# Designing an antibody Fv against a bacterial nitroreductase domain-containing protein

Target sequence: METIEALIHRRSCRNYSDRPVEAEKLARIIEAGQYAPSGMGRQPVTFVAVTDPVTVERLSQLNAQVMGSNSDPFYGAKTVVVVLVDRSVPTHLEDGSLAMGNLLNAAYALGVDSCWIHRAHEVFDSPEGLELLASWGLPADGSLRGVGNCILGYAEDTLPEAKPRRDNVVYVK

Starting heavy and light chains, each numbered sequentially: VH: DVQLKQSGSSLVQPSQSLSVTCTVSGFSLTKYLIHWVRQSPGKGLEWLGVIWGAGLAFYNAAFISRLSITKDNSKSQVFFKMNSLQARDTAIYYCAREFYDQYGMTYMDYWGQGTSVTVSS VL: DIQVTQTPSSLSASLGGKVTITCKTSQDILGGLAWYQHKPGKGPRLLIHYSDILQPGIPSRFSGSGSGRDYSFSISNLEPEDIATYYCLQSFKISTFGGGTKLEIK

All structures and binding outcomes described here are computed predictions, not measurements.

## Variant 1

The first swaps are heavy p.Trp52Phe + heavy p.Phe58Arg + light p.Phe92Trp. Heavy Trp52 lies against target Glu57, Ser60, Gln61 and Asp72, heavy Phe58 meets target Asn70, and light Phe92 grazes target Ser69.

Predicted binding is much weaker, so the starting design remains the incumbent, the best so far. No reliable complex emerges. Phenylalanine may cover too little of tryptophan's patch, though any of the swaps could be responsible.

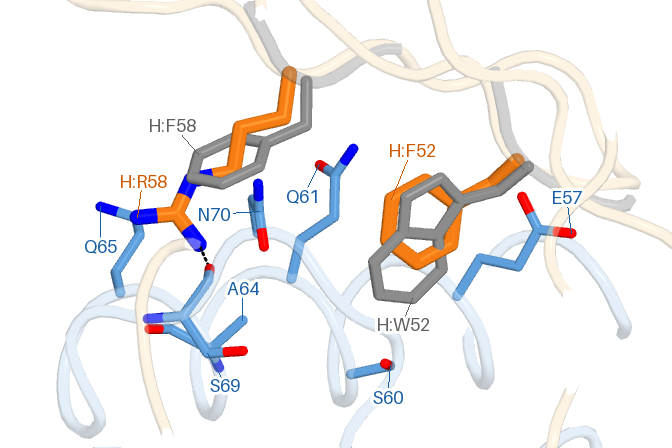
Heavy p.Trp52Phe + p.Phe58Arg near target Glu57, Gln61 and Asn70, with old side chains gray, new ones orange and target residues blue. Throughout, dashed lines are the polar contacts of just the one model drawn; some don't hold up in repeat predictions, and the text doesn't count them.

## Variant 2

Light p.Ser91Asp replaces a CDR-L3 serine that only brushes target Ser69 and Ser71.

The swap is predicted to impair binding and is dropped. Its contacts are uncertain, but a carboxylate may be costly to shield from water here.

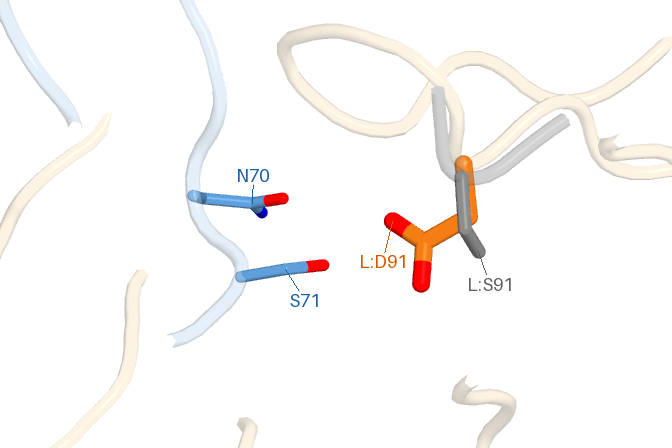
Light p.Ser91Asp beside target Asn70 and Ser71.

## Variant 3

Heavy p.Leu56Ala + p.Ala57Leu + p.Phe58Tyr alters CDR-H2. Heavy Leu56 rests on a target helix at Glu57, Arg58 and Gln61, heavy Ala57 skims target Gln61, and heavy Phe58 meets target Asn70.

Predicted binding is reduced, and the incumbent stays. The alanine touches only target Glu57, while the tyrosine adds target Ser69. The loop gains backbone hydrogen bonds to target Glu57 and Gln61, but light Ile94 loses its bond to target Gly68. Lost helix packing may outweigh the additions.

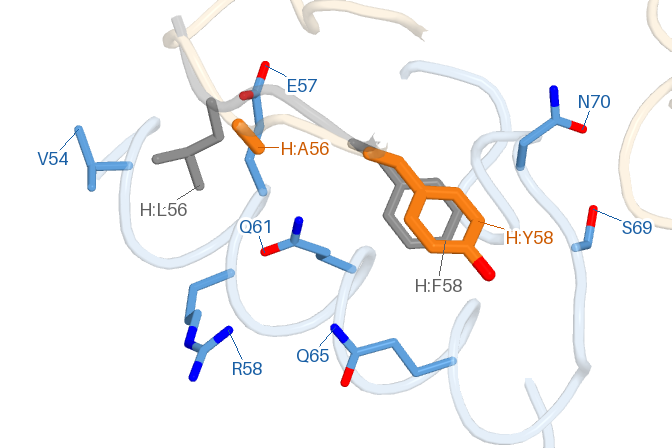
Heavy p.Leu56Ala + p.Phe58Tyr near target Glu57, Arg58, Gln61 and Asn70.

## Variant 4

Next comes heavy p.Thr30Lys + p.Gly53Trp + p.Gly104Glu. The backbones of heavy Thr30 and Gly53 hydrogen-bond to target Lys78 and Glu57, respectively, and heavy Gly104 grazes target Arg14 and Tyr75.

A large predicted loss rules this variant out, and its position on the target is unresolved. Replacing two glycines may crowd the interface or restrict loop conformations.

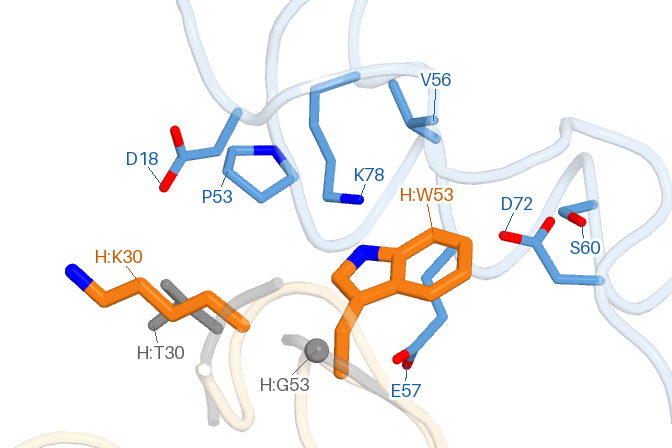
Heavy p.Gly53Trp + p.Thr30Lys near target Glu57 and Lys78.

## Variant 5

This variant combines heavy p.Trp52Ser + heavy p.Leu56Tyr + light p.Ile94Thr. Both original heavy residues lean on the target helix around Glu57 and Gln61. Light Ile94 lies along target Gly68, Ser69 and Asn70, sharing a backbone hydrogen bond with the glycine.

Predicted binding is sharply reduced, with no dependable contacts to inspect, and the incumbent holds. Shrinking two hydrophobic side chains plausibly removes important packing.

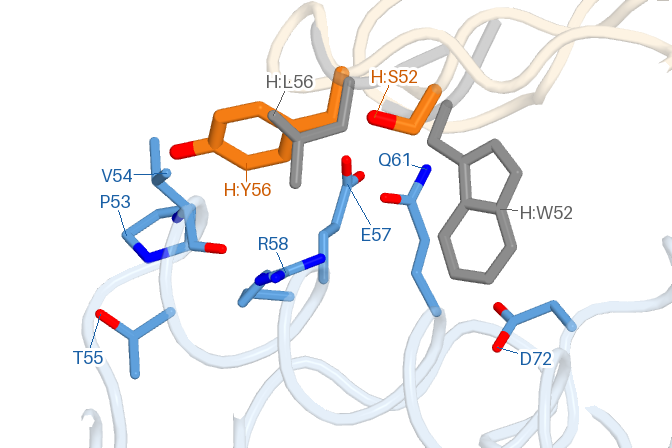
Heavy p.Trp52Ser + p.Leu56Tyr, overlaid on the incumbent's pose, near target Glu57, Arg58 and Gln61.

## Variant 6

The swaps are heavy p.Tyr100Phe + heavy p.Gly104His + light p.Ser95Tyr. Heavy Tyr100 contacts target Asn15 and Tyr75 and hydrogen-bonds to target Asp72. Heavy Gly104 skims target Arg14 and Tyr75, and light Ser95 hydrogen-bonds to target Asn70.

The set is predicted to impair binding severely and is discarded. No clear binding mode appears. Phenylalanine lacks the hydroxyl that reaches target Asp72, and the other swaps add bulk, so several causes are possible.

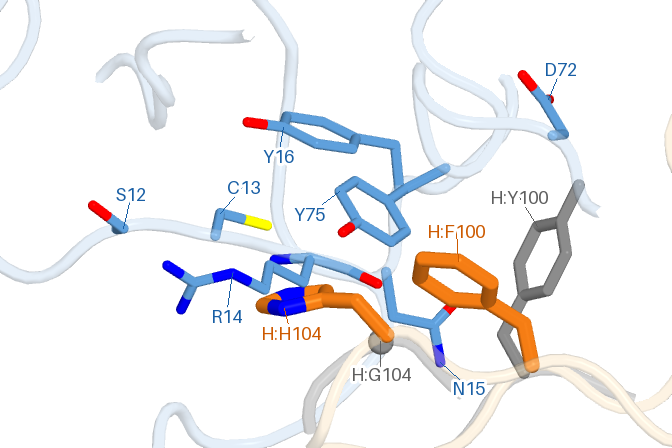
Heavy p.Tyr100Phe + p.Gly104His, overlaid on the incumbent's pose, near target Asn15, Asp72 and Tyr75.

## Variant 7

Light p.Ile94His changes only the residue lying along target Gly68, Ser69 and Asn70.

Predicted binding is far weaker, leaving the incumbent in place. The complex cannot be modelled reliably, but the loss belongs to this one swap. The target loop probably fits a branched aliphatic group better than a flat, polar ring.

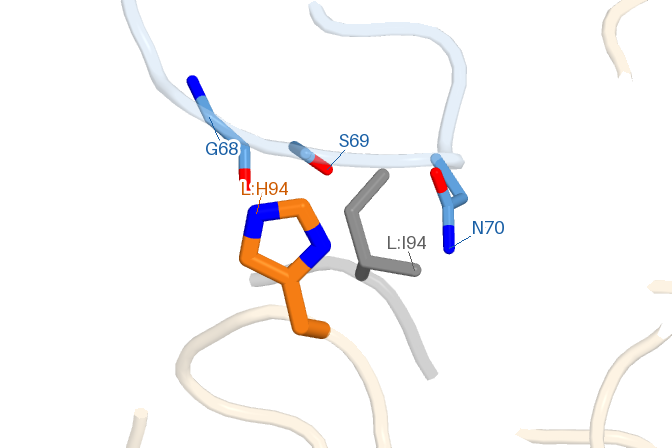
Light p.Ile94His beside target Gly68, Ser69 and Asn70.

## Variant 8

Here the swaps are heavy p.Asp101Tyr + heavy p.Thr106Ser + light p.Ser91Asp. Heavy Asp101 brushes target Arg14 and Asn15, heavy Thr106 touches and hydrogen-bonds to target Ser71, and light Ser91 grazes target Ser69 and Ser71.

The predicted loss is large, and nothing is kept. The new contacts are unresolved. Because light p.Ser91Asp does less harm alone, the heavy swaps probably add to the damage.

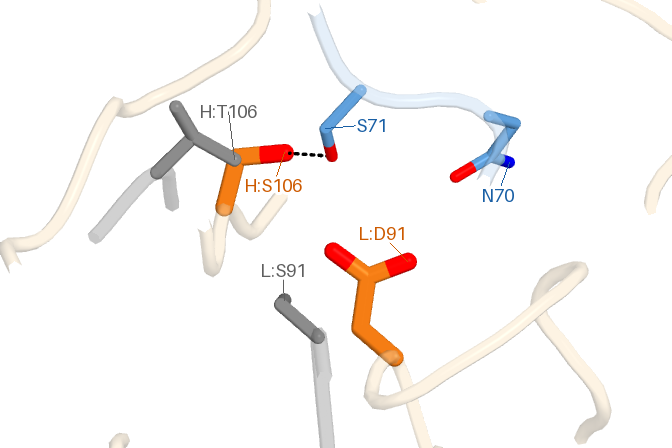
Light p.Ser91Asp + heavy p.Thr106Ser near target Asn70 and Ser71.

## Variant 9

This variant carries heavy p.Tyr32Lys + heavy p.Gln102His + light p.Ile94Gln. Heavy Tyr32 has no consistent target contact, heavy Gln102 rests on target Pro160, and light Ile94 lines the target loop from Gly68 to Asn70.

Predicted binding is greatly reduced, so the incumbent stands. No trustworthy arrangement is found. Losing light Ile94 again is a plausible cause, though it is not isolated here.

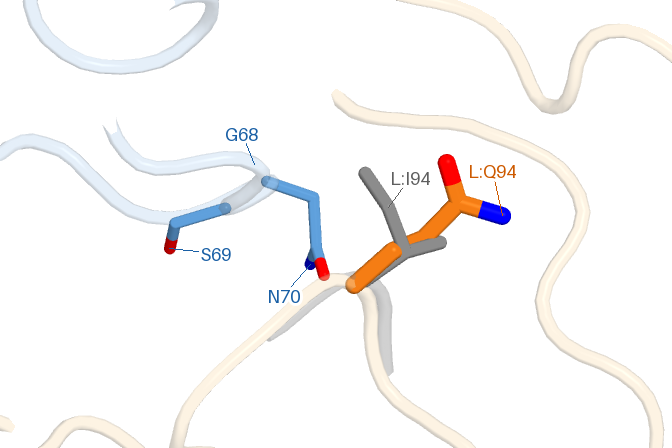
Light p.Ile94Gln beside target Gly68, Ser69 and Asn70.

## Variant 10

Heavy p.Phe58Gln exchanges the ring lying against target Asn70 for an amide.

Predicted binding is essentially unchanged, and the swap is not adopted. Glutamine retains that contact and hydrogen-bonds to the backbone of target Ser69. Heavy Leu33 gains packing against target Asp72, while light Ser95 loses its backbone bond to target Asn70. The ring appears dispensable.

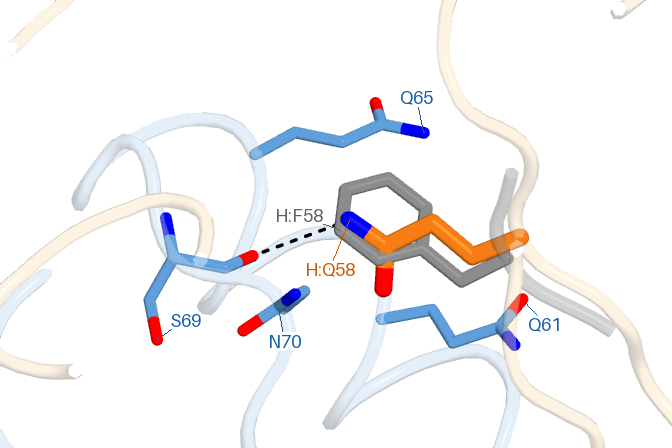
Heavy p.Phe58Gln near target Gln61, Ser69 and Asn70.

## Variant 11

Heavy p.Tyr32Phe + p.Leu33Gly + p.Ala54Lys spans two loops. Heavy Tyr32 lacks a steady target partner, and heavy Leu33 skims target Asp72. Heavy Ala54 sits against target Pro53, Val54 and Glu57, its backbone bonding to the glutamate.

Much weaker predicted binding eliminates the variant. Without a reliable complex, contacts cannot explain the result.

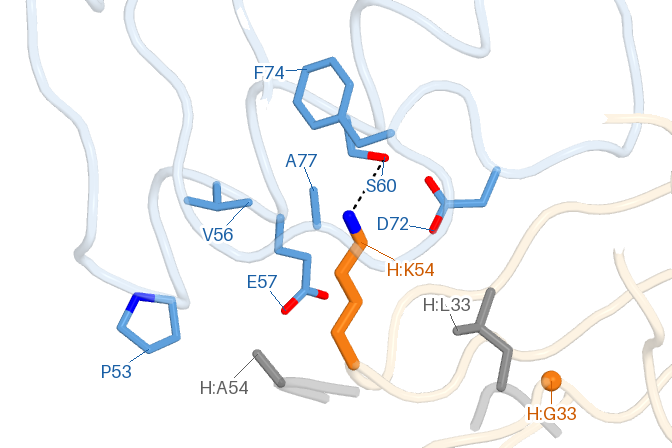
Heavy p.Ala54Lys + p.Leu33Gly near target Pro53, Glu57 and Asp72.

## Variant 12

Heavy p.Tyr100Arg replaces the CDR-H3 tyrosine that lies against target Asn15 and Tyr75 and hydrogen-bonds to target Asp72.

Predicted binding is greatly improved, and this variant becomes the incumbent. Arginine preserves the packing and a backbone bond to target Asn15, forms a salt bridge with target Asp72, and adds hydrogen bonds to target Asn15 and the backbone of target Tyr75. Heavy Thr30 loses its bond to target Lys78. The guanidinium group probably suits this site because it offers both a complementary charge and several hydrogen-bond donors.

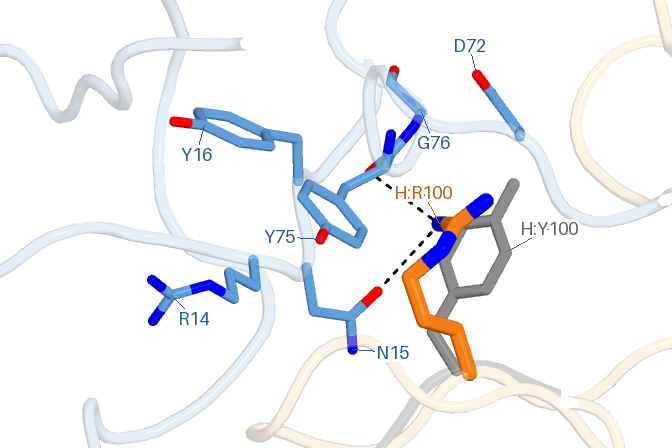
Heavy p.Tyr100Arg among target Asn15, Asp72 and Tyr75.

## Variant 13

The new incumbent receives heavy p.Lys31Phe + p.Leu56Pro + p.Thr106Ile. Heavy Lys31 forms a salt bridge with target Glu156, heavy Leu56 covers target Glu57, Arg58 and Gln61, and heavy Thr106 hydrogen-bonds to target Ser71.

Predicted binding is weaker, and the swaps are dropped. Phenylalanine, proline and isoleucine merely rest against target Asp18, Gln61 and Ser71, respectively. Contacts with target Val54, Gly68 and Ser69 are lost elsewhere. Trading polar bonds and helix coverage for limited packing probably accounts for the decline.

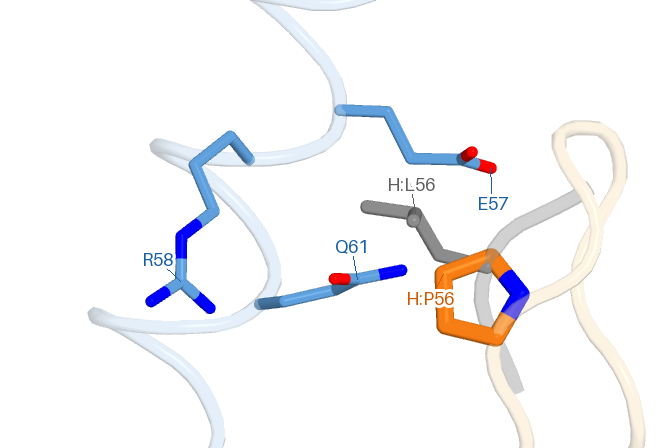
Heavy p.Leu56Pro beside target Glu57, Arg58 and Gln61.

## Variant 14

The swaps are heavy p.Ala54Glu + p.Phe58Gln + p.Gln102Arg. In the incumbent, heavy Ala54 touches target Pro53, Val54 and Glu57, heavy Phe58 meets target Gln65, Ser69 and Asn70, and heavy Gln102 contacts target Pro160.

A predicted gain makes this the incumbent. Heavy Glu54 keeps alanine's contacts. Heavy Gln58 touches target Gln61 and Asn70 and bonds to the backbone of target Ser69. Heavy Arg102 spans target Asp157 and Pro160, hydrogen-bonding to both backbone and side chain of target Thr158.

Elsewhere, heavy Trp52 adds target Ala64 and Ser71, heavy Gly55 bonds to target Glu57, and light Phe92 loses a bond to target Ser69. Arginine's reach into an acidic loop is a plausible contributor, but no single swap can be credited.

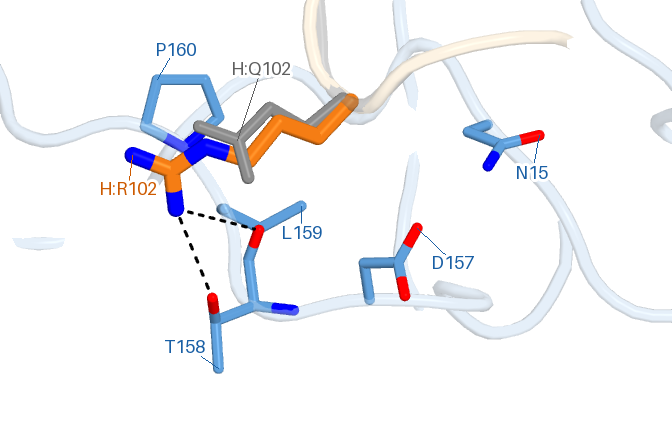
Heavy p.Gln102Arg near target Asp157, Thr158 and Pro160.

## Variant 15

Light p.Ser95Asp alters a serine that hydrogen-bonds to target Asn70 through both backbone and side chain.

Predicted binding stays about level, so the incumbent is retained. Aspartate keeps the backbone bond and trades the other for packing, while heavy Arg102 loses contact with target Pro160. The serine hydroxyl seems replaceable.

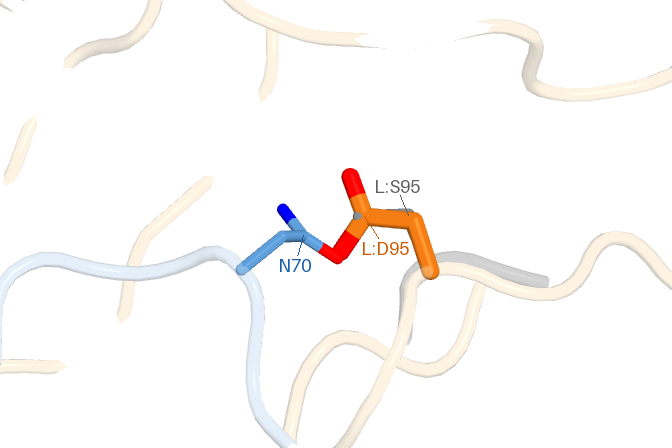
Light p.Ser95Asp beside target Asn70.

## The resulting design and what the target favors

Variant 14 is the best overall, with much stronger predicted binding than the start and a confidently modelled interface. It carries heavy p.Ala54Glu + p.Phe58Gln + p.Tyr100Arg + p.Gln102Arg.

Final sequences: VH: DVQLKQSGSSLVQPSQSLSVTCTVSGFSLTKYLIHWVRQSPGKGLEWLGVIWGEGLAQYNAAFISRLSITKDNSKSQVFFKMNSLQARDTAIYYCAREFRDRYGMTYMDYWGQGTSVTVSS VL: DIQVTQTPSSLSASLGGKVTITCKTSQDILGGLAWYQHKPGKGPRLLIHYSDILQPGIPSRFSGSGSGRDYSFSISNLEPEDIATYYCLQSFKISTFGGGTKLEIK

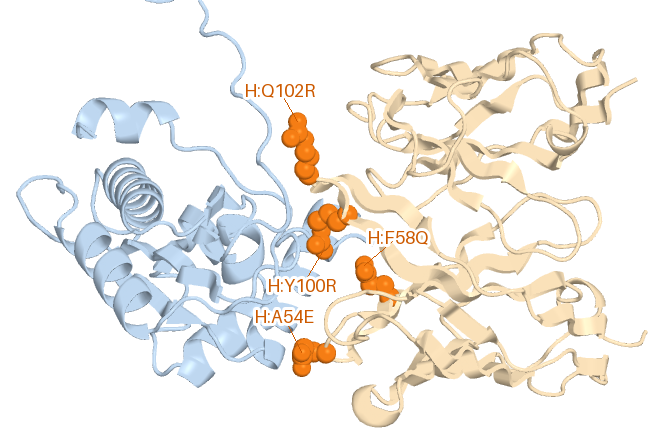
The final complex, with the target pale blue, the binder pale orange and side chains that differ from the start as orange spheres.

The predictions most clearly favor arginine at heavy 100, pairing with target Asp72 and bonding to target Asn15 and Tyr75. Heavy Arg102, reaching target Thr158, and heavy Glu54 are supported only as part of a combination. Heavy 58 accepts phenylalanine or glutamine.

Along the target loop from Gly68 to Asn70, the predictions favor aliphatic isoleucine at light 94 and a small polar residue at light 95. Less directly, combined swaps support keeping the large hydrophobic heavy Trp52 and Leu56 against the target helix, positive heavy Lys31 by target Glu156, and the hydroxyl of heavy Thr106 by target Ser71.

They argue against polar replacements for light Ile94 and against aspartate at light 91. Larger residues in place of heavy Gly53 or Gly104 also look risky, although neither position is tested alone.